Target, a bacterial protein with a peptidoglycan binding-like domain: MKQSELKLVQSALKSKGYYSGGVDGLSGPKTRAAVHQFLSDNSGQLSAEHWTDWNNARKRVAALQLLALHNQLDVGPVDGLHGPQTESAATLLQQLLTQGAIARQFSDITPVRENPHQFPLENEAELNAFYGQPGSIELVRVECPWLLRLDWDLSTTTRMIAIHEKLSDSLVKVLDEVYQHYGDAGIQQHGLNRYGGSYNHRKKRGSATAWSTHAWGIAIDWFPSQNKLSWRSDRASLADPALDFWWQSWEREGWLSLGRSEDRDWMHVQAAKR

Starting binder, a 72-residue miniprotein: MRRVRREEDLFPDEANAEQDIAFLLGKEPLAIYRRLKAQGLFSSPAEFYRANRALGSSTEAAYLAYFRRKKQ

Here is the predicted structure of the unmutated complex.
Amino acid sequence: MKQSELKLVQSALKSKGYYSGGVDGLSGPKTRAAVHQFLSDNSGQLSAEHWTDWNNARKRVAALQLLALHNQLDVGPVDGLHGPQTESAATLLQQLLTQGAIARQFSDITPVRENPHQFPLENEAELNAFYGQPGSIELVRVECPWLLRLDWDLSTTTRMIAIHEKLSDSLVKVLDEVYQHYGDAGIQQHGLNRYGGSYNHRKKRGSATAWSTHAWGIAIDWFPSQNKLSWRSDRASLADPALDFWWQSWEREGWLSLGRSEDRDWMHVQAAKR
Amino acid sequence: MRRVRREEDLFPDEANAEQDIAFLLGKEPLAIYRRLKAQGLFSSPAEFYRANRALGSSTEAAYLAYFRRKKQ
């Protein structure tokens, strides 16, 4: 059992009135007594009548399993045997007890699949045909309803987003819907005012030949510091269910979230299909 | 107030040019802009913007060559 898992057991048993000691992740006499009493009071939920013969390590694992079971998490038998199912349940239990909610799995995310503006596939030929070539595209500045801060320099601010001229009406519509839904407080709470960039005439990271979609002025990065390239939905801040309206506002207009479609690069949204 | 502004209006105030370069082009082009402006290689932020559009993500040496060619 990890020290963090034992801290979780101690904290939960303290809240239930079984444990009065420090939440230190160390198994002392008070922790052993609390675990024993908790198992005893719930012995009908244990997988064996002889649980009192289990060593202290096995009893601690059984307490963790029982806490997970009491929080409606799947643990299989409450037998004090630490396996993959117990590891998964402990992770979910920790999220529930420290954050008040279990993080949604990526498999539960269903992007809106619409393309009302017939945005092209992400390949150079189709992007060039629809938008023009990198370096010769026409950019405009779209006014954002809220103040943007550079995520790498928070003292630098603007309300203007540079984007391909063909996307101006769609971007205005998305930003207006987002602002109406979240307001200034929601925008700040979710870091939607943390700007990463839009136009960038460069190749994709790790490629010598493929242009970034930013090179056509059709992609925008949002809140990069909390949505780094390799981060998945269990870590990226924009994967939170509270941001479903944010992503759906883009998706209804035909923009693609790489986070929602591929569980990576959650900062990135683009007006091109994959 | 207009919600969409044309490209020719990208630098309405030279006092804000670095902020505009940062938001339009990003961190690395801003650093190059500052160094080359200090050397007197261009007279306006719009000139640097056009060089970035032509060269893309390039080295400082590439921008130096671009501006030196333009002066000839």

The site includes the target's strand around R141, a patch around L150, W152 and T156, and the Y195–K203 loop. Residues numbered above 72 are always the target's, and all others are the binder's. All structures and outcomes here are computed, not measured. Each mutant is compared with the parent sequence, the best design so far.

## Positions 7 and 56

Q: Loop residues E7 and G56 graze target E138/L139 and H201, respectively. True or false: E7->R with G56->E would favor binding.

A: False; predicted binding weakens. No reliable pose emerges, and neither swap can be singled out.

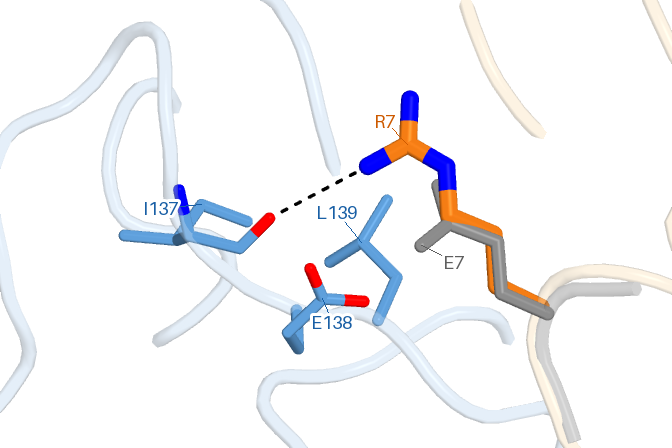
E7->R near target I137, E138 and L139, with old side chains gray, new ones orange and target residues blue. These views use one predicted model apiece and draw its polar contacts as dashes; the text counts only contacts that most of the models share.

## Positions 25 and 56

Q: L25, in the first helix, rests on target Y199, while G56 brushes H201. Does L25->F with G56->P weaken binding?

A: No, predicted binding strengthens greatly, and both swaps carry forward. F25 contacts Y199 and N200, while P56 only skims K203 and W211. Neighboring L24 gains a backbone hydrogen bond with S198, though S57 loses one with H201. The aromatic ring may seat the helix better against this loop.

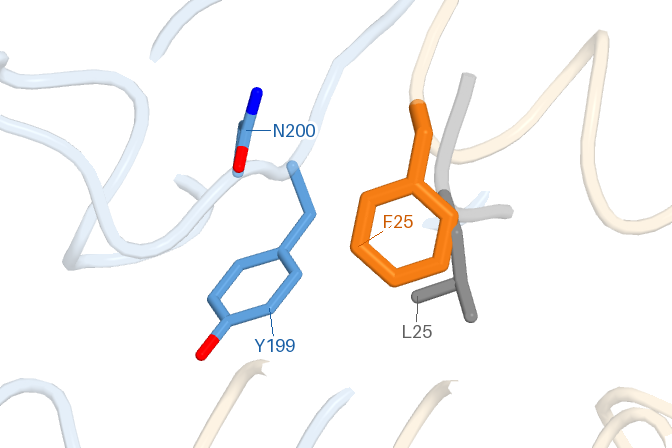
L25->F beside target Y199 and N200.

## Positions 26 and 28

Q: Loop residue G26 lightly touches target W152, G196 and G197; E28 has no steady partner. Does the G26->M, E28->Q mutant bind more tightly than the parent sequence?

A: No, it is predicted to bind far less tightly, with no dependable pose. Methionine may crowd the turn between helices, though E28->Q could contribute.

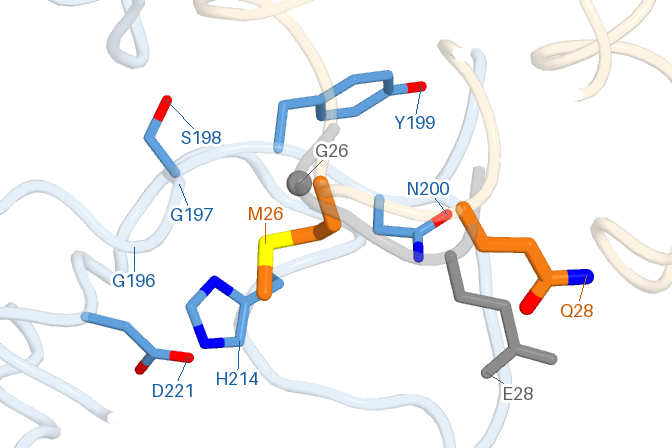
G26->M and E28->Q near target G196–N200.

## Positions 19 and 24

Q: Q19 leans on target T156. L24 contacts Y199 and forms backbone hydrogen bonds with S198 and Y199. Would Q19->S with L24->K hurt the binder's grip?

A: Yes, severely in the prediction, which finds no convincing pose. Serine may fall short of T156, or lysine may put charge where a nonpolar side chain fits.

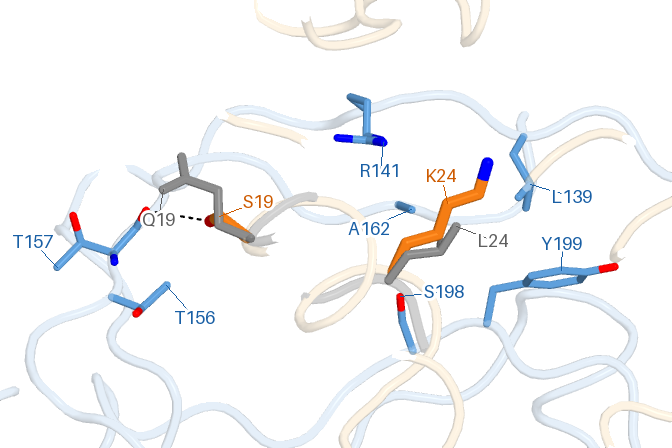
Q19->S and L24->K near target T156, T157, S198 and Y199.

## Position 25

Q: F25 lies against target Y199 and N200. What's the verdict on reverting it with F25->L?

A: Unfavorable, with much weaker predicted binding and no settled pose. P56 is still present, so the earlier gain evidently depends on phenylalanine.

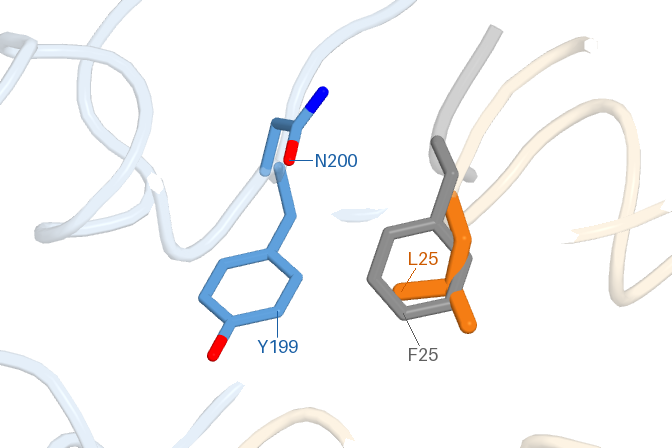
F25->L beside target Y199 and N200.

## Positions 19 and 56

Q: Q19 touches target T156, and P56 skims K203 and W211. Can you tell me whether Q19->R with P56->S damages the interface?

A: No damage; predicted binding improves, and both swaps join the parent sequence. R19 and S56 keep the same partners, so the contacts don't explain the gain.

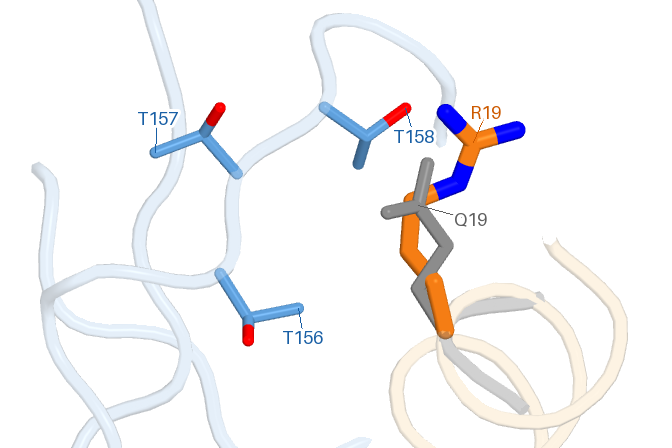
Q19->R beside target T156–T158.

## Position 25 again

Q: F25 still sits on target Y199 and N200. True or false: F25->V would favor binding.

A: False; predicted binding falls sharply. V25 scarcely reaches either residue, and L24 loses its backbone bonds to S198 and Y199. New contacts from R3 and L30 don't compensate. Short, branched valine probably cannot hold the helix against this loop.

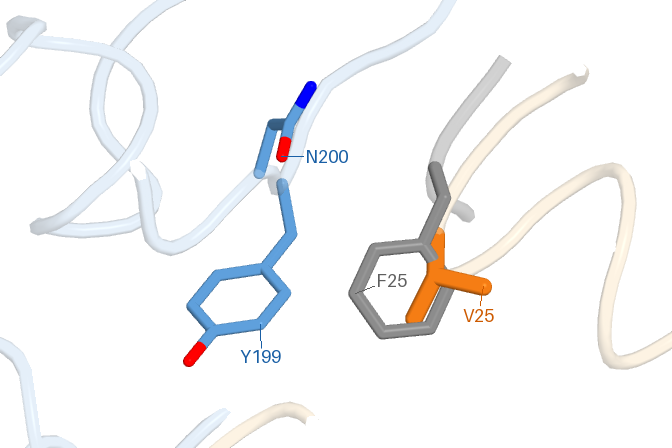
F25->V beside target Y199 and N200.

## Position 23

Q: F23, in the first helix, nestles among target L148–L150, T156–T158 and Y195. Does F23->T weaken binding?

A: Yes, greatly in the model, leaving no reliable pose. Small, polar threonine probably leaves this largely nonpolar pocket unfilled.

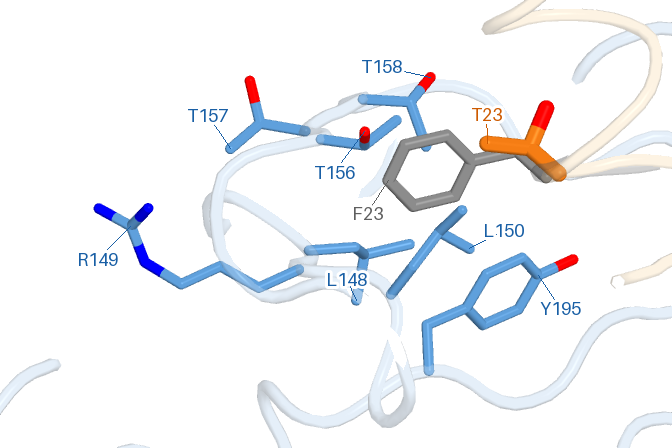
F23->T among target L148–L150, T156–T158 and Y195.

## Positions 26 and 27

Q: G26 brushes target W152, G196 and G197, and K27, in the second helix, rests on W152. Does the G26->Y, K27->F mutant bind more tightly than the parent sequence?

A: No, far less tightly by prediction, and its placement is uncertain. Two bulky rings may overfill this corner, or the turn may need glycine's flexibility.

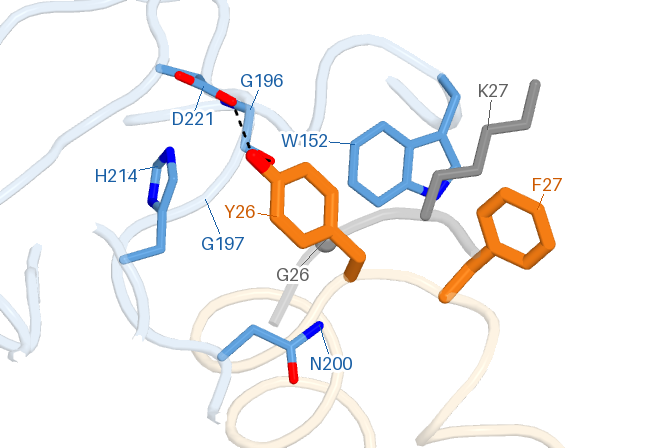
G26->Y and K27->F near target W152, G196 and G197.

## Positions 3 and 27

Q: R3, in the N-terminal loop, touches target V140, and K27 lies on W152. Would R3->E with K27->E hurt the binder's grip?

A: Yes, predicted binding drops steeply, with no trustworthy pose. E3 could be repelled by target D176, R3's salt-bridge partner in some models. Glutamate may also suit the tryptophan ring less well than lysine does.

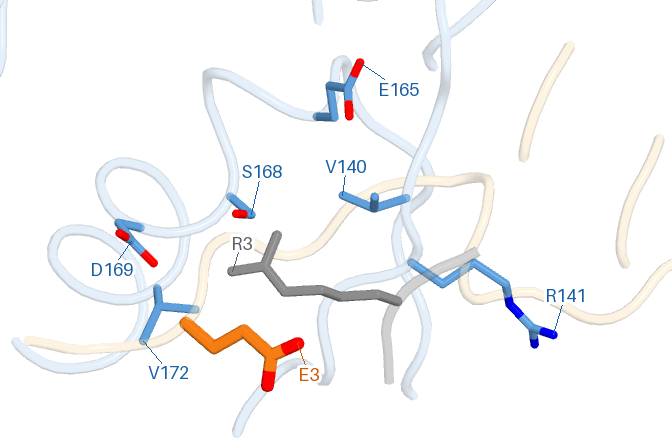
R3->E laid onto the earlier design's pose, near target V140, E165, D169 and V172.

## Positions 10 and 55

Q: Loop residue L10 contacts target L139 and R141, while L55's backbone hydrogen-bonds to H201. What's the verdict on L10->F with L55->F?

A: Unfavorable, with far weaker predicted binding. F10 adds contact with V140 and a backbone bond to R141, and F55 keeps its bond. Elsewhere, A22 loses W152 and Y49 loses Y199, while other polar contacts form. These mixed changes don't clearly explain the drop.

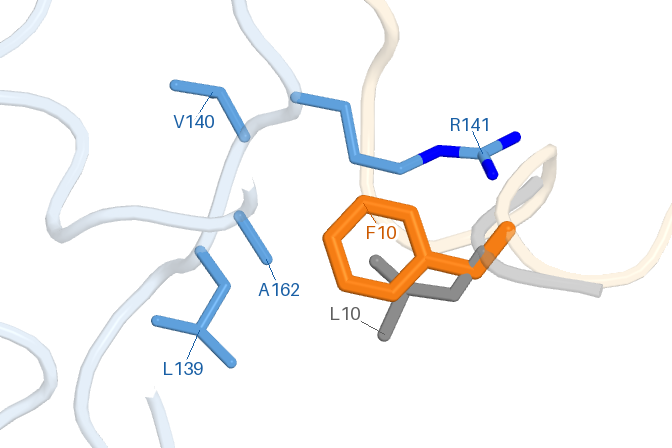
L10->F near target L139–R141 and A162.

## Positions 19 and 27

Q: R19 rests on target T156, and K27 on W152. Can you tell me whether R19->E with K27->L damages the interface?

A: Yes, predicted binding suffers badly, and no clear pose remains. Both swaps remove long, positive side chains, but either could be responsible.

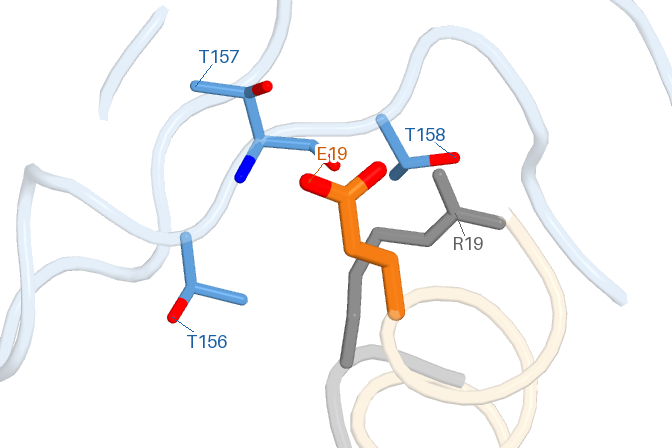
R19->E beside target T156–T158.

## Positions 26 and 30

Q: G26 grazes target W152, G196 and G197, and L30, in the second helix, just reaches W152. True or false: G26->P with L30->V would favor binding.

A: False; predicted binding is much weaker, without a credible pose. Proline may distort the turn. Every G26 swap has fared poorly, though always alongside another swap.

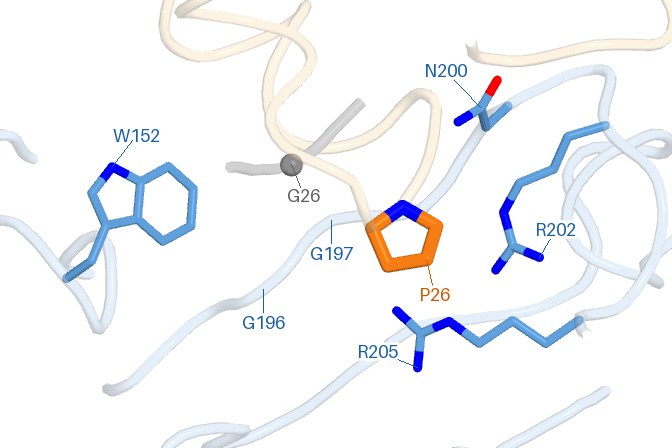
G26->P laid onto the earlier design's pose, near target W152, G196 and G197.

## Position 30

Q: L30 makes only glancing contact with target W152. Does L30->Y weaken binding?

A: No, predicted binding strengthens, and Y30 enters the parent sequence. Tyrosine now rests against W152, probably because its broad ring reaches farther. R19 also gains contact with T158 and a hydrogen bond to T157's backbone.

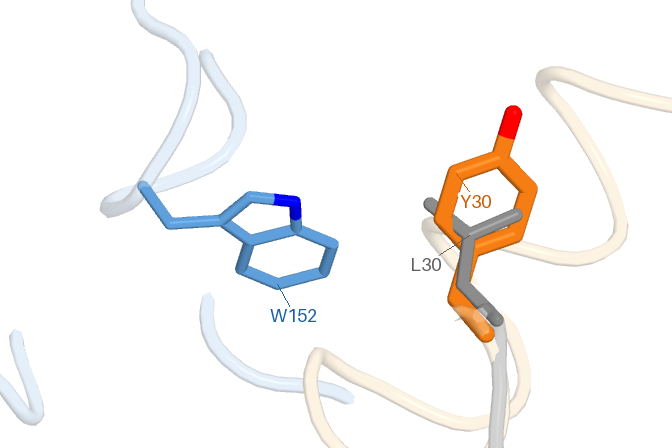
L30->Y beside target W152.

## Positions 10 and 12

Q: L10 contacts target L139 and R141, and loop residue P12 touches R141. Does the L10->F, P12->A mutant bind more tightly than the parent sequence?

A: No, about as tightly by prediction, so the parent sequence stays. F10 adds V140, A162 and a backbone bond to R141, while A12 has no steady partner; these changes may cancel. F10's acceptability here casts suspicion on L55->F in the earlier pair, though the backgrounds differ.

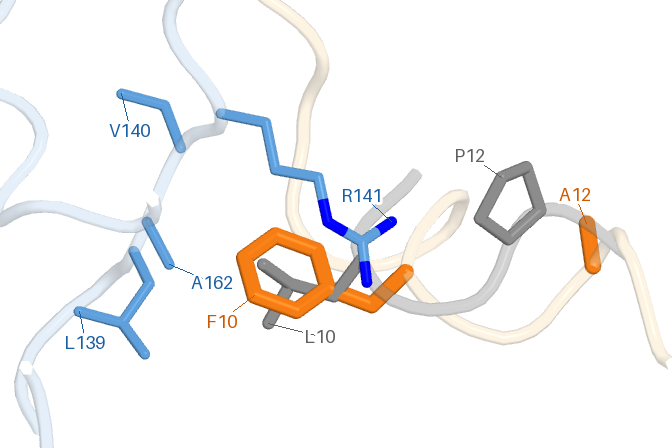
L10->F and P12->A near target L139–R141 and A162.

## The resulting binder

The best design overall carries Q19->R, L25->F, L30->Y and G56->S: MRRVRREEDLFPDEANAERDIAFLFGKEPYAIYRRLKAQGLFSSPAEFYRANRALSSSTEAAYLAYFRRKKQ

Its interface is confidently modelled, and its predicted binding far exceeds the starting binder's.

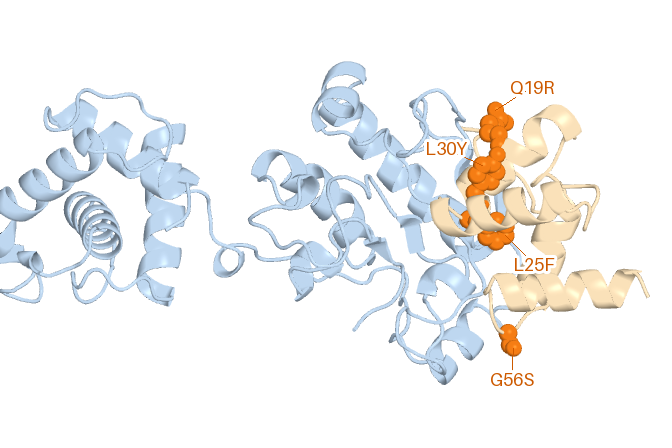
The final complex, with the target pale blue, the binder pale orange and side chains that differ from the start as orange spheres.

## What the target wants

The predictions most clearly favor three binder aromatics: F23 in the pocket between target L150 and Y195, F25 against Y199 and N200, and Y30 against W152. Backbone hydrogen bonds from L24 to target S198 and Y199, and from R3 and R5 to the R141–E143 strand, support them. So do salt bridges from R3 to D176, R6 to E165 and D20 to R141.

Paired swaps suggest, less firmly, keeping glycine at 26, leucine at 24 and long, positive side chains at 3, 19 and 27. The predictions disfavor shrinking 23 or 25 and, more tentatively, putting acids at 3, 19 or 27 or a ring at 55.